# Mutations in a minibinder against a DUF7839 domain-containing protein

The target was a DUF7839 domain-containing protein from a Euryarchaeota archaeon.

Target sequence: MAFIETTAALAGNTIRSGNKVGLFMEDGVLVAFAGRSSPSSGVAVHDATKGELLAVRSLEGIVALRPGRIIIGRVSPRAAGRRAVPGAAAKRVLRDADEFIVAALDVGGLAAAKELGLKPRIEFGVVPAAVEAAERGVNVLLLAPEERAVEAVQAIEAANAKLEDKIPYESVALS

Starting binder sequence: RRRSYTYLKNDGDRFVLYFYLSSFGFFFLNRLKDRLGDKLSIEDIYVDDDGDLVVKLRYKNGDKTRYYIFYFDSDFRRFR

Computed backbone of the complex, before any changes:
């Protein structure tokens, strides 16, 4: 059994084994296209049609990505019928929400996402997934119950201890 | 940048890809589920004897079926 060093991508079109593919980052996932030029390229290990996973070998060129930033949006339970009044930091975060992939931690995070009209894209393994996303250049809005915000900070700090380019982060009250 | 390895194996009437990833990949799984939706189902999730997280997925699109087996190296297992 021989192992080939590869990278996992999604096929963006029909790809044949041996094709040179251009690689593009789409929402933190590599997408490969046969016949499309990119600064980052590789060679398909097998056939794939659009939407299938593709193993890519012989990577050349790298899009240099700075780490994304993480905003920990702290949320708390609300009394029935009450709404939190957002402060300036919360208003800024919500104004720019399309810059972020939303991560929802616990039922409190999911409820907050629903209340705020945000669609979570990270719903399980949430804290490590947010850190991994940031390492790959993705900005994350992490909606976390107040009591779990410290866990999120600790995970980011642990990752940052090992990174040359640190993940920037801040904690803001959203409620 | 973390390295990954793969090999391709036909296993009876199944097309199977094995991905050996050097990082814990919950983000990748979240994104894969989001993009592939109903075409992707989870066959199994477990931690193997080497401490790797193993995720077995089935991809189905019309009559086409593919199996993806991911081995994620868990950093938590290396800090024992």
């Amino acid at each position: 059994m021989a192992f080939i060093e590869t990278t996992a991508a999604l096929a963006g079109n029909t790809i044949r084994s041996g094709n040179k593919v251009g690689l593009f980052m789409e929402d933190g996932v590599l997408v490969a296209f046969a016949g499309r030029s990119s600064p980052s390229s590789g060679v398909a290990v097998h056939d794939a049609t659009k939407g299938e996973l593709l193993a890519v070998r012989s990577l050349e060129g790298i899009v240099a990505l700075r780490p994304g930033r993480i905003i920990i949006g702290r949320v708390s339970p609300r009394a029935a019928g009450r709404r939190a009044v957002p402060g300036a930091a919360a208003k800024r975060v919500l104004r720019d929400a399309d810059e972020f992939i939303v991560a929802a931690l616990d039922v409190g995070g999911l409820a907050a996402a629903k209340e705020l009209g945000l669609k979570p894209r990270i719903e399980f393994g949430v804290v490590p997934a947010a850190v991994e996303a940031a390492e790959r250049g993705v900005n994350v809005l992490l909606l976390a119950p107040e009591e779990r915000a410290v866990e999120a900070v600790q995970a980011i700090e642990a990752a940052n201890a090992k990174l040359e380019d640190k993940i920037p982060y801040e904690s803001v009250a959203l409620s | 940048r973390r390295r990954s390895y793969t090999y391709l194996k036909n296993d009876g009437d199944r097309f199977v890809l094995y991905f050996y990833l050097s990082s814990f990949g919950f983000f990748f799984l979240n994104r894969l589920k989001d993009r592939l939706g109903d075409k992707l189902s989870i066959e199994d999730i477990y931690v193997d004897d080497d401490g790797d997280l193993v995720v077995k997925l089935r991809y189905k699109n019309g009559d086409k079926t593919r199996y993806y087996i991911f081995y994620f190296d868990s950093d938590f297992r290396r800090f024992r």

All structures and binding effects described here, however plausible, were computed rather than measured.

## p.Arg31Met and p.Arg66Gln

In the starting binder, the first reference, helix residue Arg31 formed a salt bridge and a hydrogen bond with target Asp27, touched target Val29 and lay near target Arg121. Binder Arg66, on strand 5, paired with target Glu52. The double mutant ranked higher and became the reference. Met31 lay against target Val29, Ile101 and Arg121, whereas Gln66 hardly reached Glu52. Replacing charge repulsion with nonpolar contact may have helped, although neither mutation was tested alone.

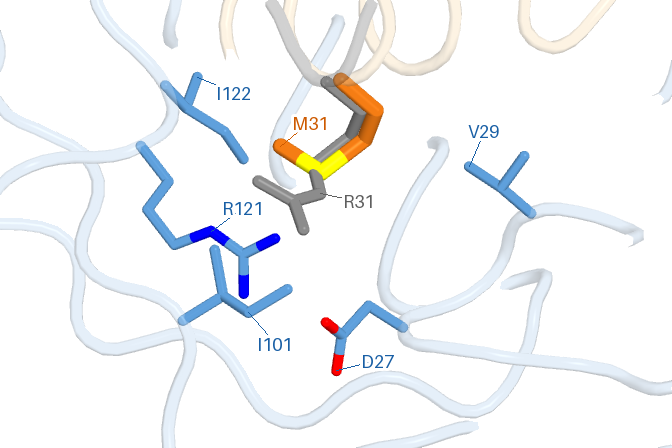
p.Arg31Met, with the old side chain gray, the new one orange, and target residues including Asp27, Val29, Ile101 and Arg121 blue. Dashes in these pictures mark polar contacts in a single prediction; a bond that most other predictions lack is treated as absent in the text.

## p.Tyr68Phe

Binder Tyr68, on strand 5, rested against target Leu53. Removing its hydroxyl gave a poorer predicted binder, and tyrosine was retained. Phe68 still touched Leu53, so packing did not explain the result. The hydroxyl may have mattered because it could bond to the Leu53 backbone, as it had in the starting design.

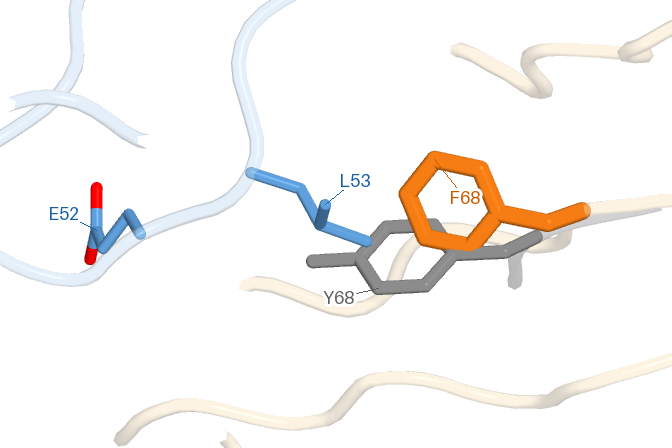
p.Tyr68Phe beside target Glu52 and Leu53.

## p.Tyr18Glu, p.Phe24Glu and p.Asp34Glu

Binder Tyr18, on strand 2, had no persistent target contact. Loop residue Phe24 touched target Glu132 and Arg136, and helix residue Asp34 formed salt bridges with target Lys119 and Arg121. The mutant ranked about level with the reference and was not adopted. Glu18 made no stable contact, Glu24 grazed Glu132, and Glu34 kept only the bridge to Arg121. These positions appeared tolerant, unless opposing effects cancelled.

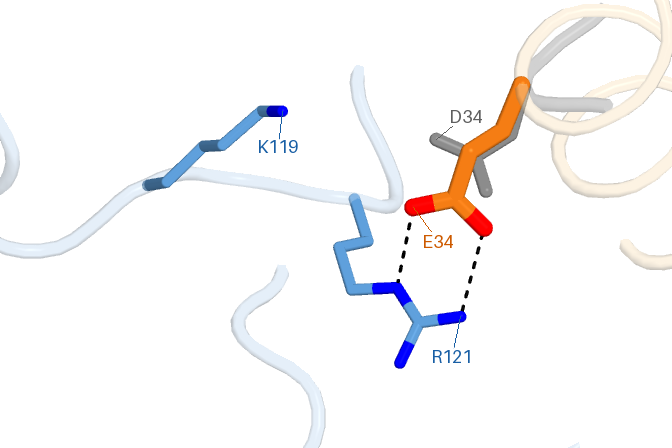
p.Asp34Glu with target Lys119 and Arg121.

## p.Phe27Leu

Phe27, in the binder helix, sat among target Gly28, Ile122, Ala129, Glu132 and Ala133. The leucine mutant came out behind in the prediction and was dropped. Leu27 touched only target Ile101, the binder shifted, and the backbone pairing of binder Thr6 with target Ile4 was lost. The larger, flat ring probably anchored the helix in this pocket.

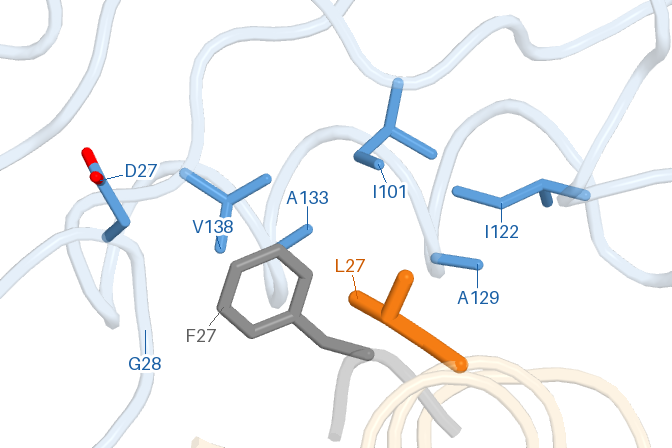
p.Phe27Leu among target Gly28, Ile101, Ile122, Ala129 and Ala133.

## p.Phe26Glu and p.Asp34Leu

In the binder helix, Phe26 covered target Gly125, Pro128 and Ala129, while Asp34 paired with target Lys119 and Arg121. The mutant ranked far lower, leaving the reference unchanged. It could not be placed reliably on the target. A carboxylate on a nonpolar patch near target Glu132, the removal of salt bridges, or both may have been responsible.

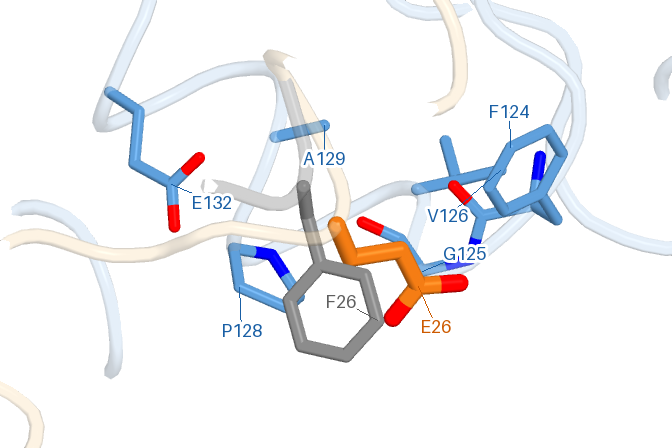
p.Phe26Glu, laid onto the earlier design's pose, near target Gly125, Pro128, Ala129 and Glu132.

## p.Arg2Tyr and p.Arg35Lys

Arg2, in the binder's N-terminal loop, had no lasting target contact. Helix residue Arg35 paired with target Glu26 and lay near target Arg121. This mutant was a better predicted binder, and both mutations were carried forward. Tyr2 found no steady partner, but Lys35 bridged target Glu26 and Asp27 and touched target Leu10, while remaining near Arg121. A better fit to the acidic pair was a plausible, though unisolated, cause.

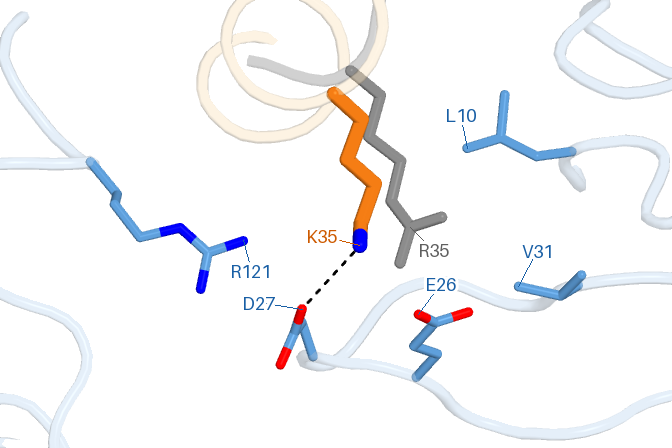
p.Arg35Lys with target Leu10, Glu26, Asp27 and Arg121.

## p.Asn30His, p.Leu32Ala and p.Phe70Leu

In the binder helix, Asn30 hydrogen-bonded to the backbone of target Glu123 and Phe124, and Leu32 touched target Leu10. Binder Phe70, on strand 5, met target Leu53. The prediction put the mutant far behind, and it was discarded. His30 kept only the bond to Glu123, Ala32 just brushed Leu53, and Leu70 lost steady contact. The missing bond and thinner hydrophobic packing may both have contributed.

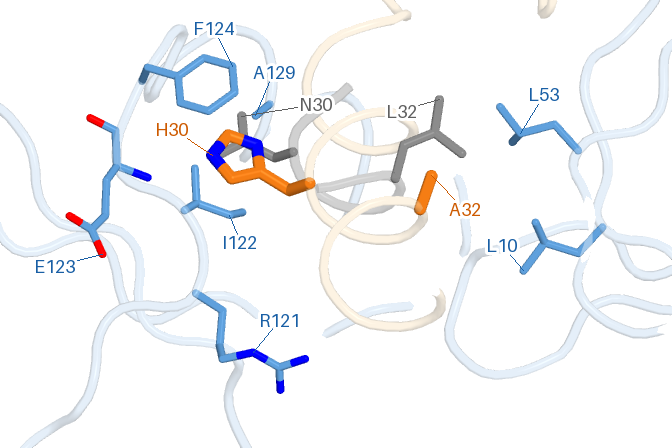
p.Asn30His and p.Leu32Ala with target Leu10, Leu53, Ile122, Glu123 and Phe124.

## p.Phe28Trp and p.Gln66Lys

Binder Phe28, in the helix, contacted target Ala8, Val29 and Leu53, and Gln66 on strand 5 now hydrogen-bonded to target Glu52. The mutant ranked lower and was not kept. Trp28 touched the same residues and Lys66 formed a salt bridge with Glu52, so the contacts offered no clear explanation. The bulkier indole may have fitted less well.

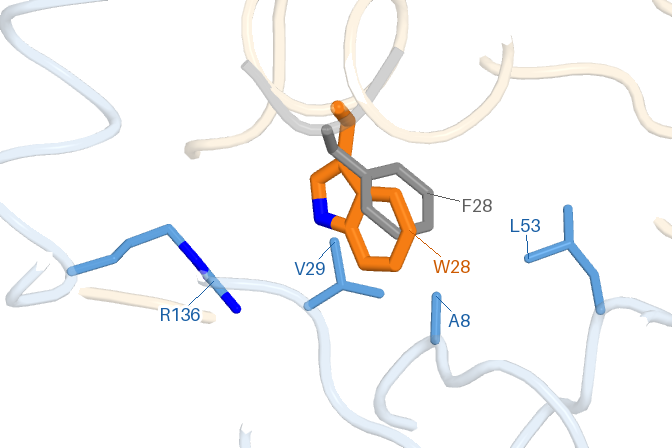
p.Phe28Trp with target Ala8, Val29, Leu53 and Arg136.

## p.Phe27Tyr, p.Tyr59Asp and p.Phe70Glu

Binder Phe27 occupied the pocket around target Ile122, Ala129 and Ala133. Tyr59, on strand 4, leaned on target Glu52, and Phe70, on strand 5, on target Leu53. The result was a far poorer predicted binder, and the reference stood. No dependable binding arrangement emerged. A hydroxyl in a largely nonpolar pocket and new acids near Glu52 and Leu53 were all possible causes.

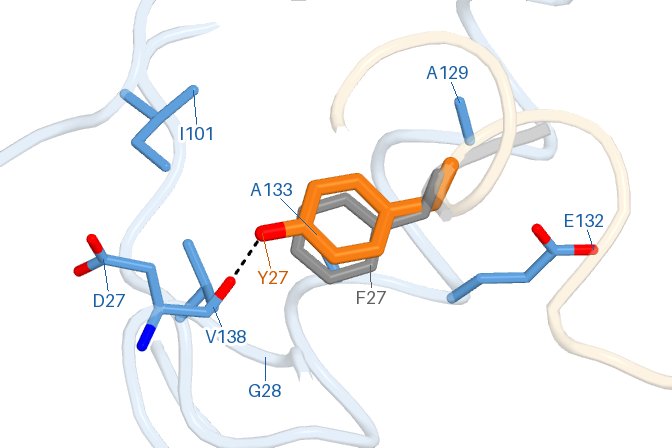
p.Phe27Tyr among target Gly28, Ile101, Ala129, Ala133 and Val138.

## p.Lys35Asn

Lys35, in the binder helix, touched target Leu10 and paired with target Glu26 and Asp27. With asparagine there, the design came out behind in the prediction, so lysine stayed. Asn35 preserved the Leu10 contact but neither salt bridge. Attraction to the acidic pair apparently outweighed any repulsion from nearby target Arg121.

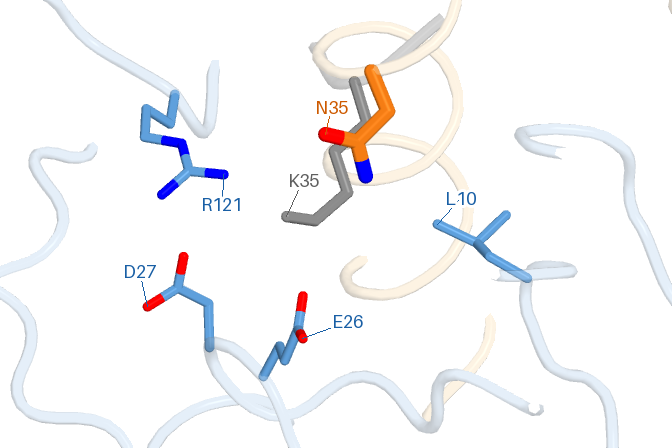
p.Lys35Asn near target Leu10, Glu26, Asp27 and Arg121.

## p.Tyr5Lys

Binder Tyr5, on strand 1, lay across target Phe3, Ile4 and Glu5. The mutant ranked lower and was set aside. Lys5 formed a salt bridge with Glu5, but the backbone pairing changed: binder Ser4 released target Thr6, and binder Thr6 switched from target Ile4 to target Thr6. The ring probably helped hold the strands in register, a role the new charge pair did not fill.

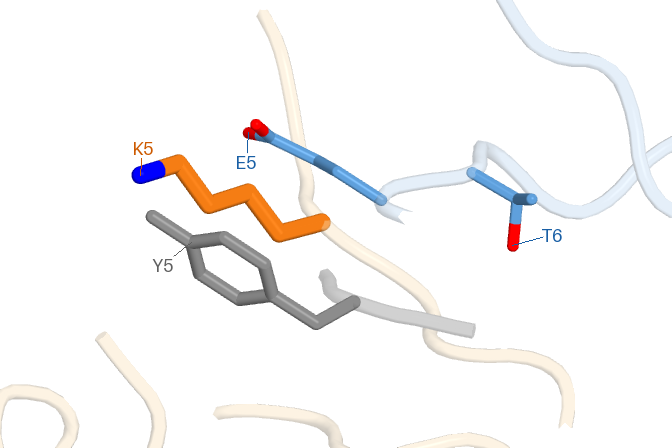
p.Tyr5Lys beside target Glu5 and Thr6, with the old binder laid onto the new pose.

## p.Tyr20Leu, p.Phe28Lys and p.Gln66Ile

Binder Tyr20, on strand 2, touched target Phe3. Helix residue Phe28 covered target Ala8, Val29 and Leu53, and Gln66 on strand 5 bonded to target Glu52. The mutant fell far behind in the prediction and was rejected. Its position on the target was too uncertain to assign contacts. Placing lysine against a hydrophobic patch was a likely cost, although the other mutations could have contributed.

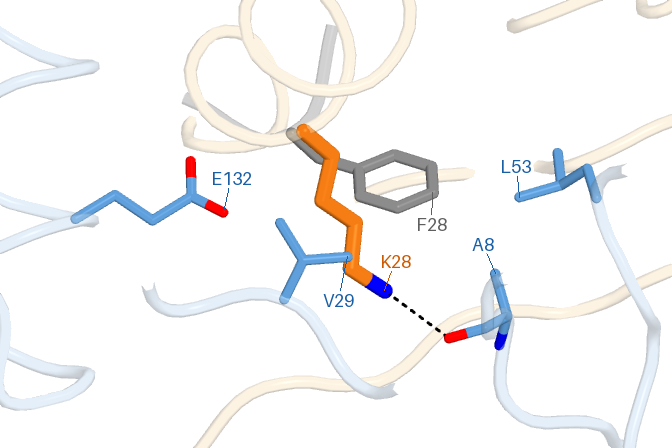
p.Phe28Lys with target Ala8, Val29, Leu53 and Glu132.

## p.Phe26Leu

Phe26, in the binder helix, spanned target Phe124, Gly125, Pro128 and Ala129, and its backbone bonded to target Glu132. Leucine made a poorer predicted binder and was not adopted. Leu26 kept the backbone bond and the contacts with Pro128 and Ala129, but no longer reached Phe124 or Gly125. The broad ring seemed better suited to covering this surface.

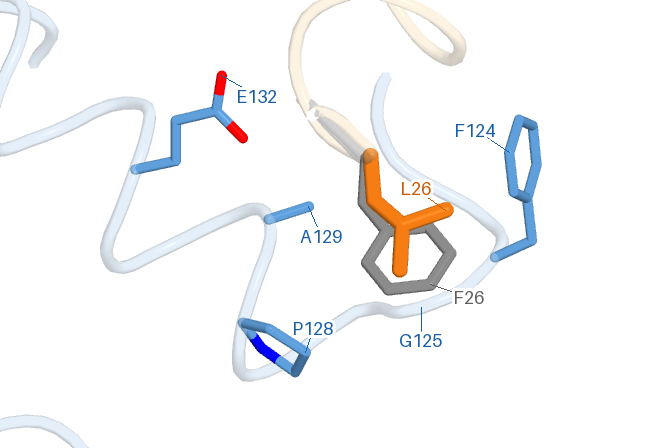
p.Phe26Leu against target Phe124, Gly125, Pro128, Ala129 and Glu132.

## p.Phe24Asn, p.Thr65Ile and p.Gln66Arg

Binder loop residue Phe24 only skimmed target Glu132. On strand 5, Thr65 had no regular target contact and Gln66 bonded to target Glu52. The triple mutant came out ahead in the prediction and became the reference. Asn24 touched target Pro128, Ile65 stayed out of contact, and the restored Arg66 formed a salt bridge with Glu52. Either new contact may have helped, as might isoleucine's preference for strands. The return of arginine also hinted that Met31 had driven the earlier gain.

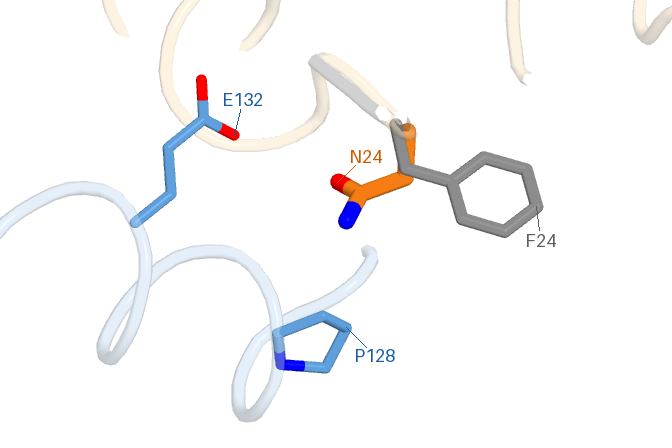
p.Phe24Asn beside target Pro128 and Glu132.

## p.Tyr2Arg, p.Thr6Ala and p.Tyr7Leu

Binder loop residue Tyr2 now hydrogen-bonded to target Glu135. On strand 1, binder Thr6 paired with the backbone of target Ile4 and contacted target Thr6 and Ala55, while Tyr7 touched target Met1 and Phe3. The mutant ranked lower, and the reference was kept. Arg2 lay near the like-charged target Arg136. Ala6 retained the backbone pairing but lost the side-chain hydrogen bond to target Thr6 and the Ala55 contact, and Leu7 kept both partners. Repulsion and reduced packing were each plausible causes.

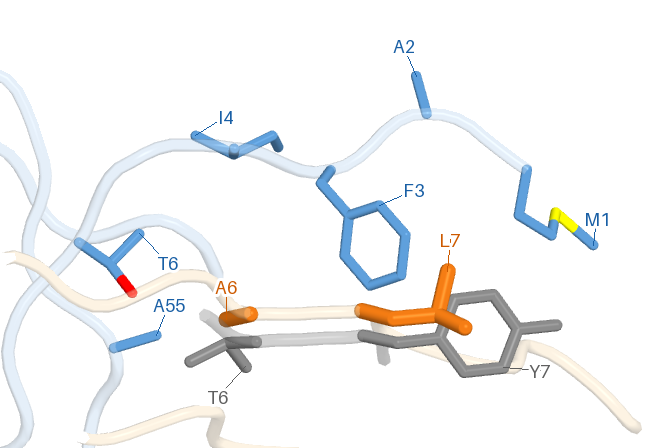
p.Thr6Ala and p.Tyr7Leu with target Met1, Phe3, Ile4, Thr6 and Ala55.

## p.Tyr5Lys and p.Gly25Ser

Binder Tyr5, on strand 1, rested on target Glu5, and loop residue Gly25 lightly contacted target Glu132. This mutant was a poorer predicted binder and went no further. Lys5 touched target Phe3 without pairing with Glu5, and Ser25 remained marginal, while binder Phe26 lost contact with target Pro128 and Ala129. The result agreed with that for p.Tyr5Lys alone, though serine may also have disturbed the start of the helix.

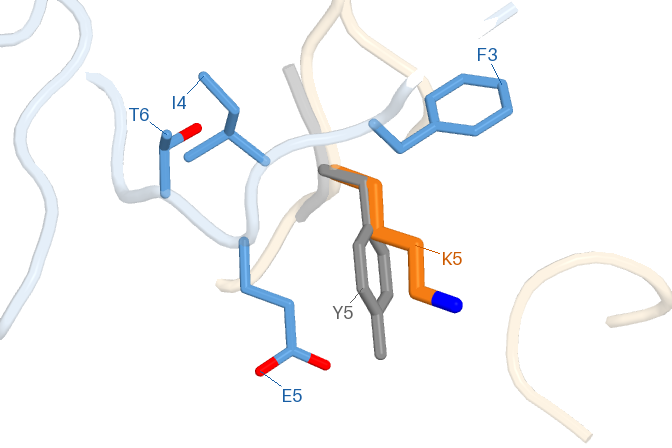
p.Tyr5Lys along target Phe3, Ile4, Glu5 and Thr6.

## p.Arg3Lys

Arg3, in the binder's N-terminal loop, formed a salt bridge with target Glu5. The lysine mutant ranked higher and replaced the reference. Lys3 lay against Glu5 without the bridge, and binder Arg66 gained a hydrogen bond to the backbone of target Asp47. Other contacts were lost, so the reason for the gain remained unclear.

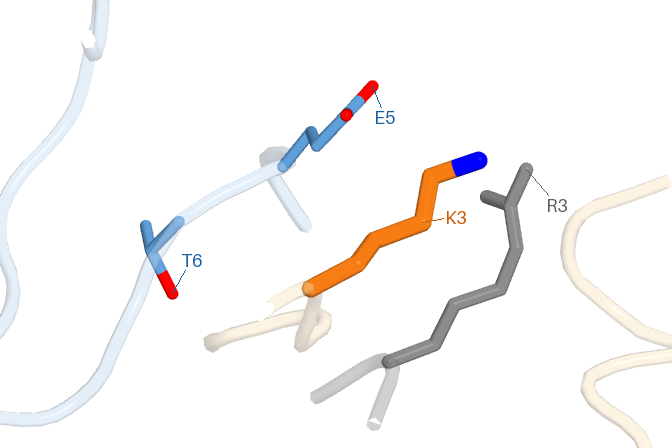
p.Arg3Lys next to target Glu5 and Thr6.

## p.Tyr2Glu and p.Phe15Pro

In this reference, binder loop residue Tyr2 nestled against target Met25, Leu30 and Leu65, and Phe15 on strand 2 touched target His46. The mutant ranked far lower and was not retained. Glu2 paired with target Arg136 in place of the hydrophobic contacts, and both Pro15 and binder Leu8 lost His46. Proline, which lacks a backbone NH, may also have distorted the strand, but the two mutations' effects could not be separated.

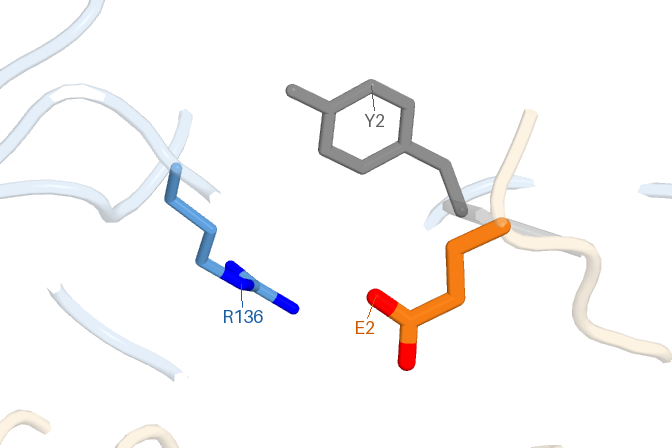
p.Tyr2Glu near target Arg136, with the old binder laid onto the new pose.

## Final design and what the predictions favored

The best design was the p.Arg3Lys mutant, which ranked far higher than the start and had a confidently predicted interface. It also carried p.Arg2Tyr, p.Phe24Asn, p.Arg31Met, p.Arg35Lys and p.Thr65Ile.

Final binder sequence: RYKSYTYLKNDGDRFVLYFYLSSNGFFFLNMLKDKLGDKLSIEDIYVDDDGDLVVKLRYKNGDKIRYYIFYFDSDFRRFR

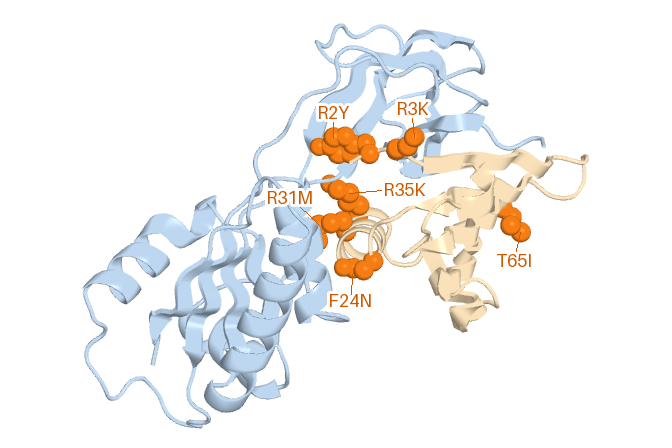
The final complex, with the target pale blue, the binder pale orange, and side chains that differ from the start as orange spheres.

The predictions favored a binder whose first strand paired with target Ile4 and Thr6, and whose helix presented aromatic rings to nonpolar surfaces. Single mutations in the binder supported phenylalanine over leucine at positions 26 and 27, tyrosine at 5 and 68, lysine over arginine at 3, and a positive charge at 35, facing target Glu26 and Asp27.

Combined mutations gave less direct support for other binder residues: Phe28, Met31, Leu32 and Phe70 for hydrophobic packing around target Val29 and Leu53, Asn30 for bonds to the target backbone, and Tyr2, Thr6 and Phe15 for packing in and beside the sheet. Binder position 24 accepted a polar residue, and Arg66 complemented target Glu52.

The predictions disfavored mutants that put charges on hydrophobic patches, shrank the anchoring side chains or introduced proline into a strand. A new salt bridge was no assurance of better predicted binding, particularly when it came at the expense of aromatic packing or strand pairing.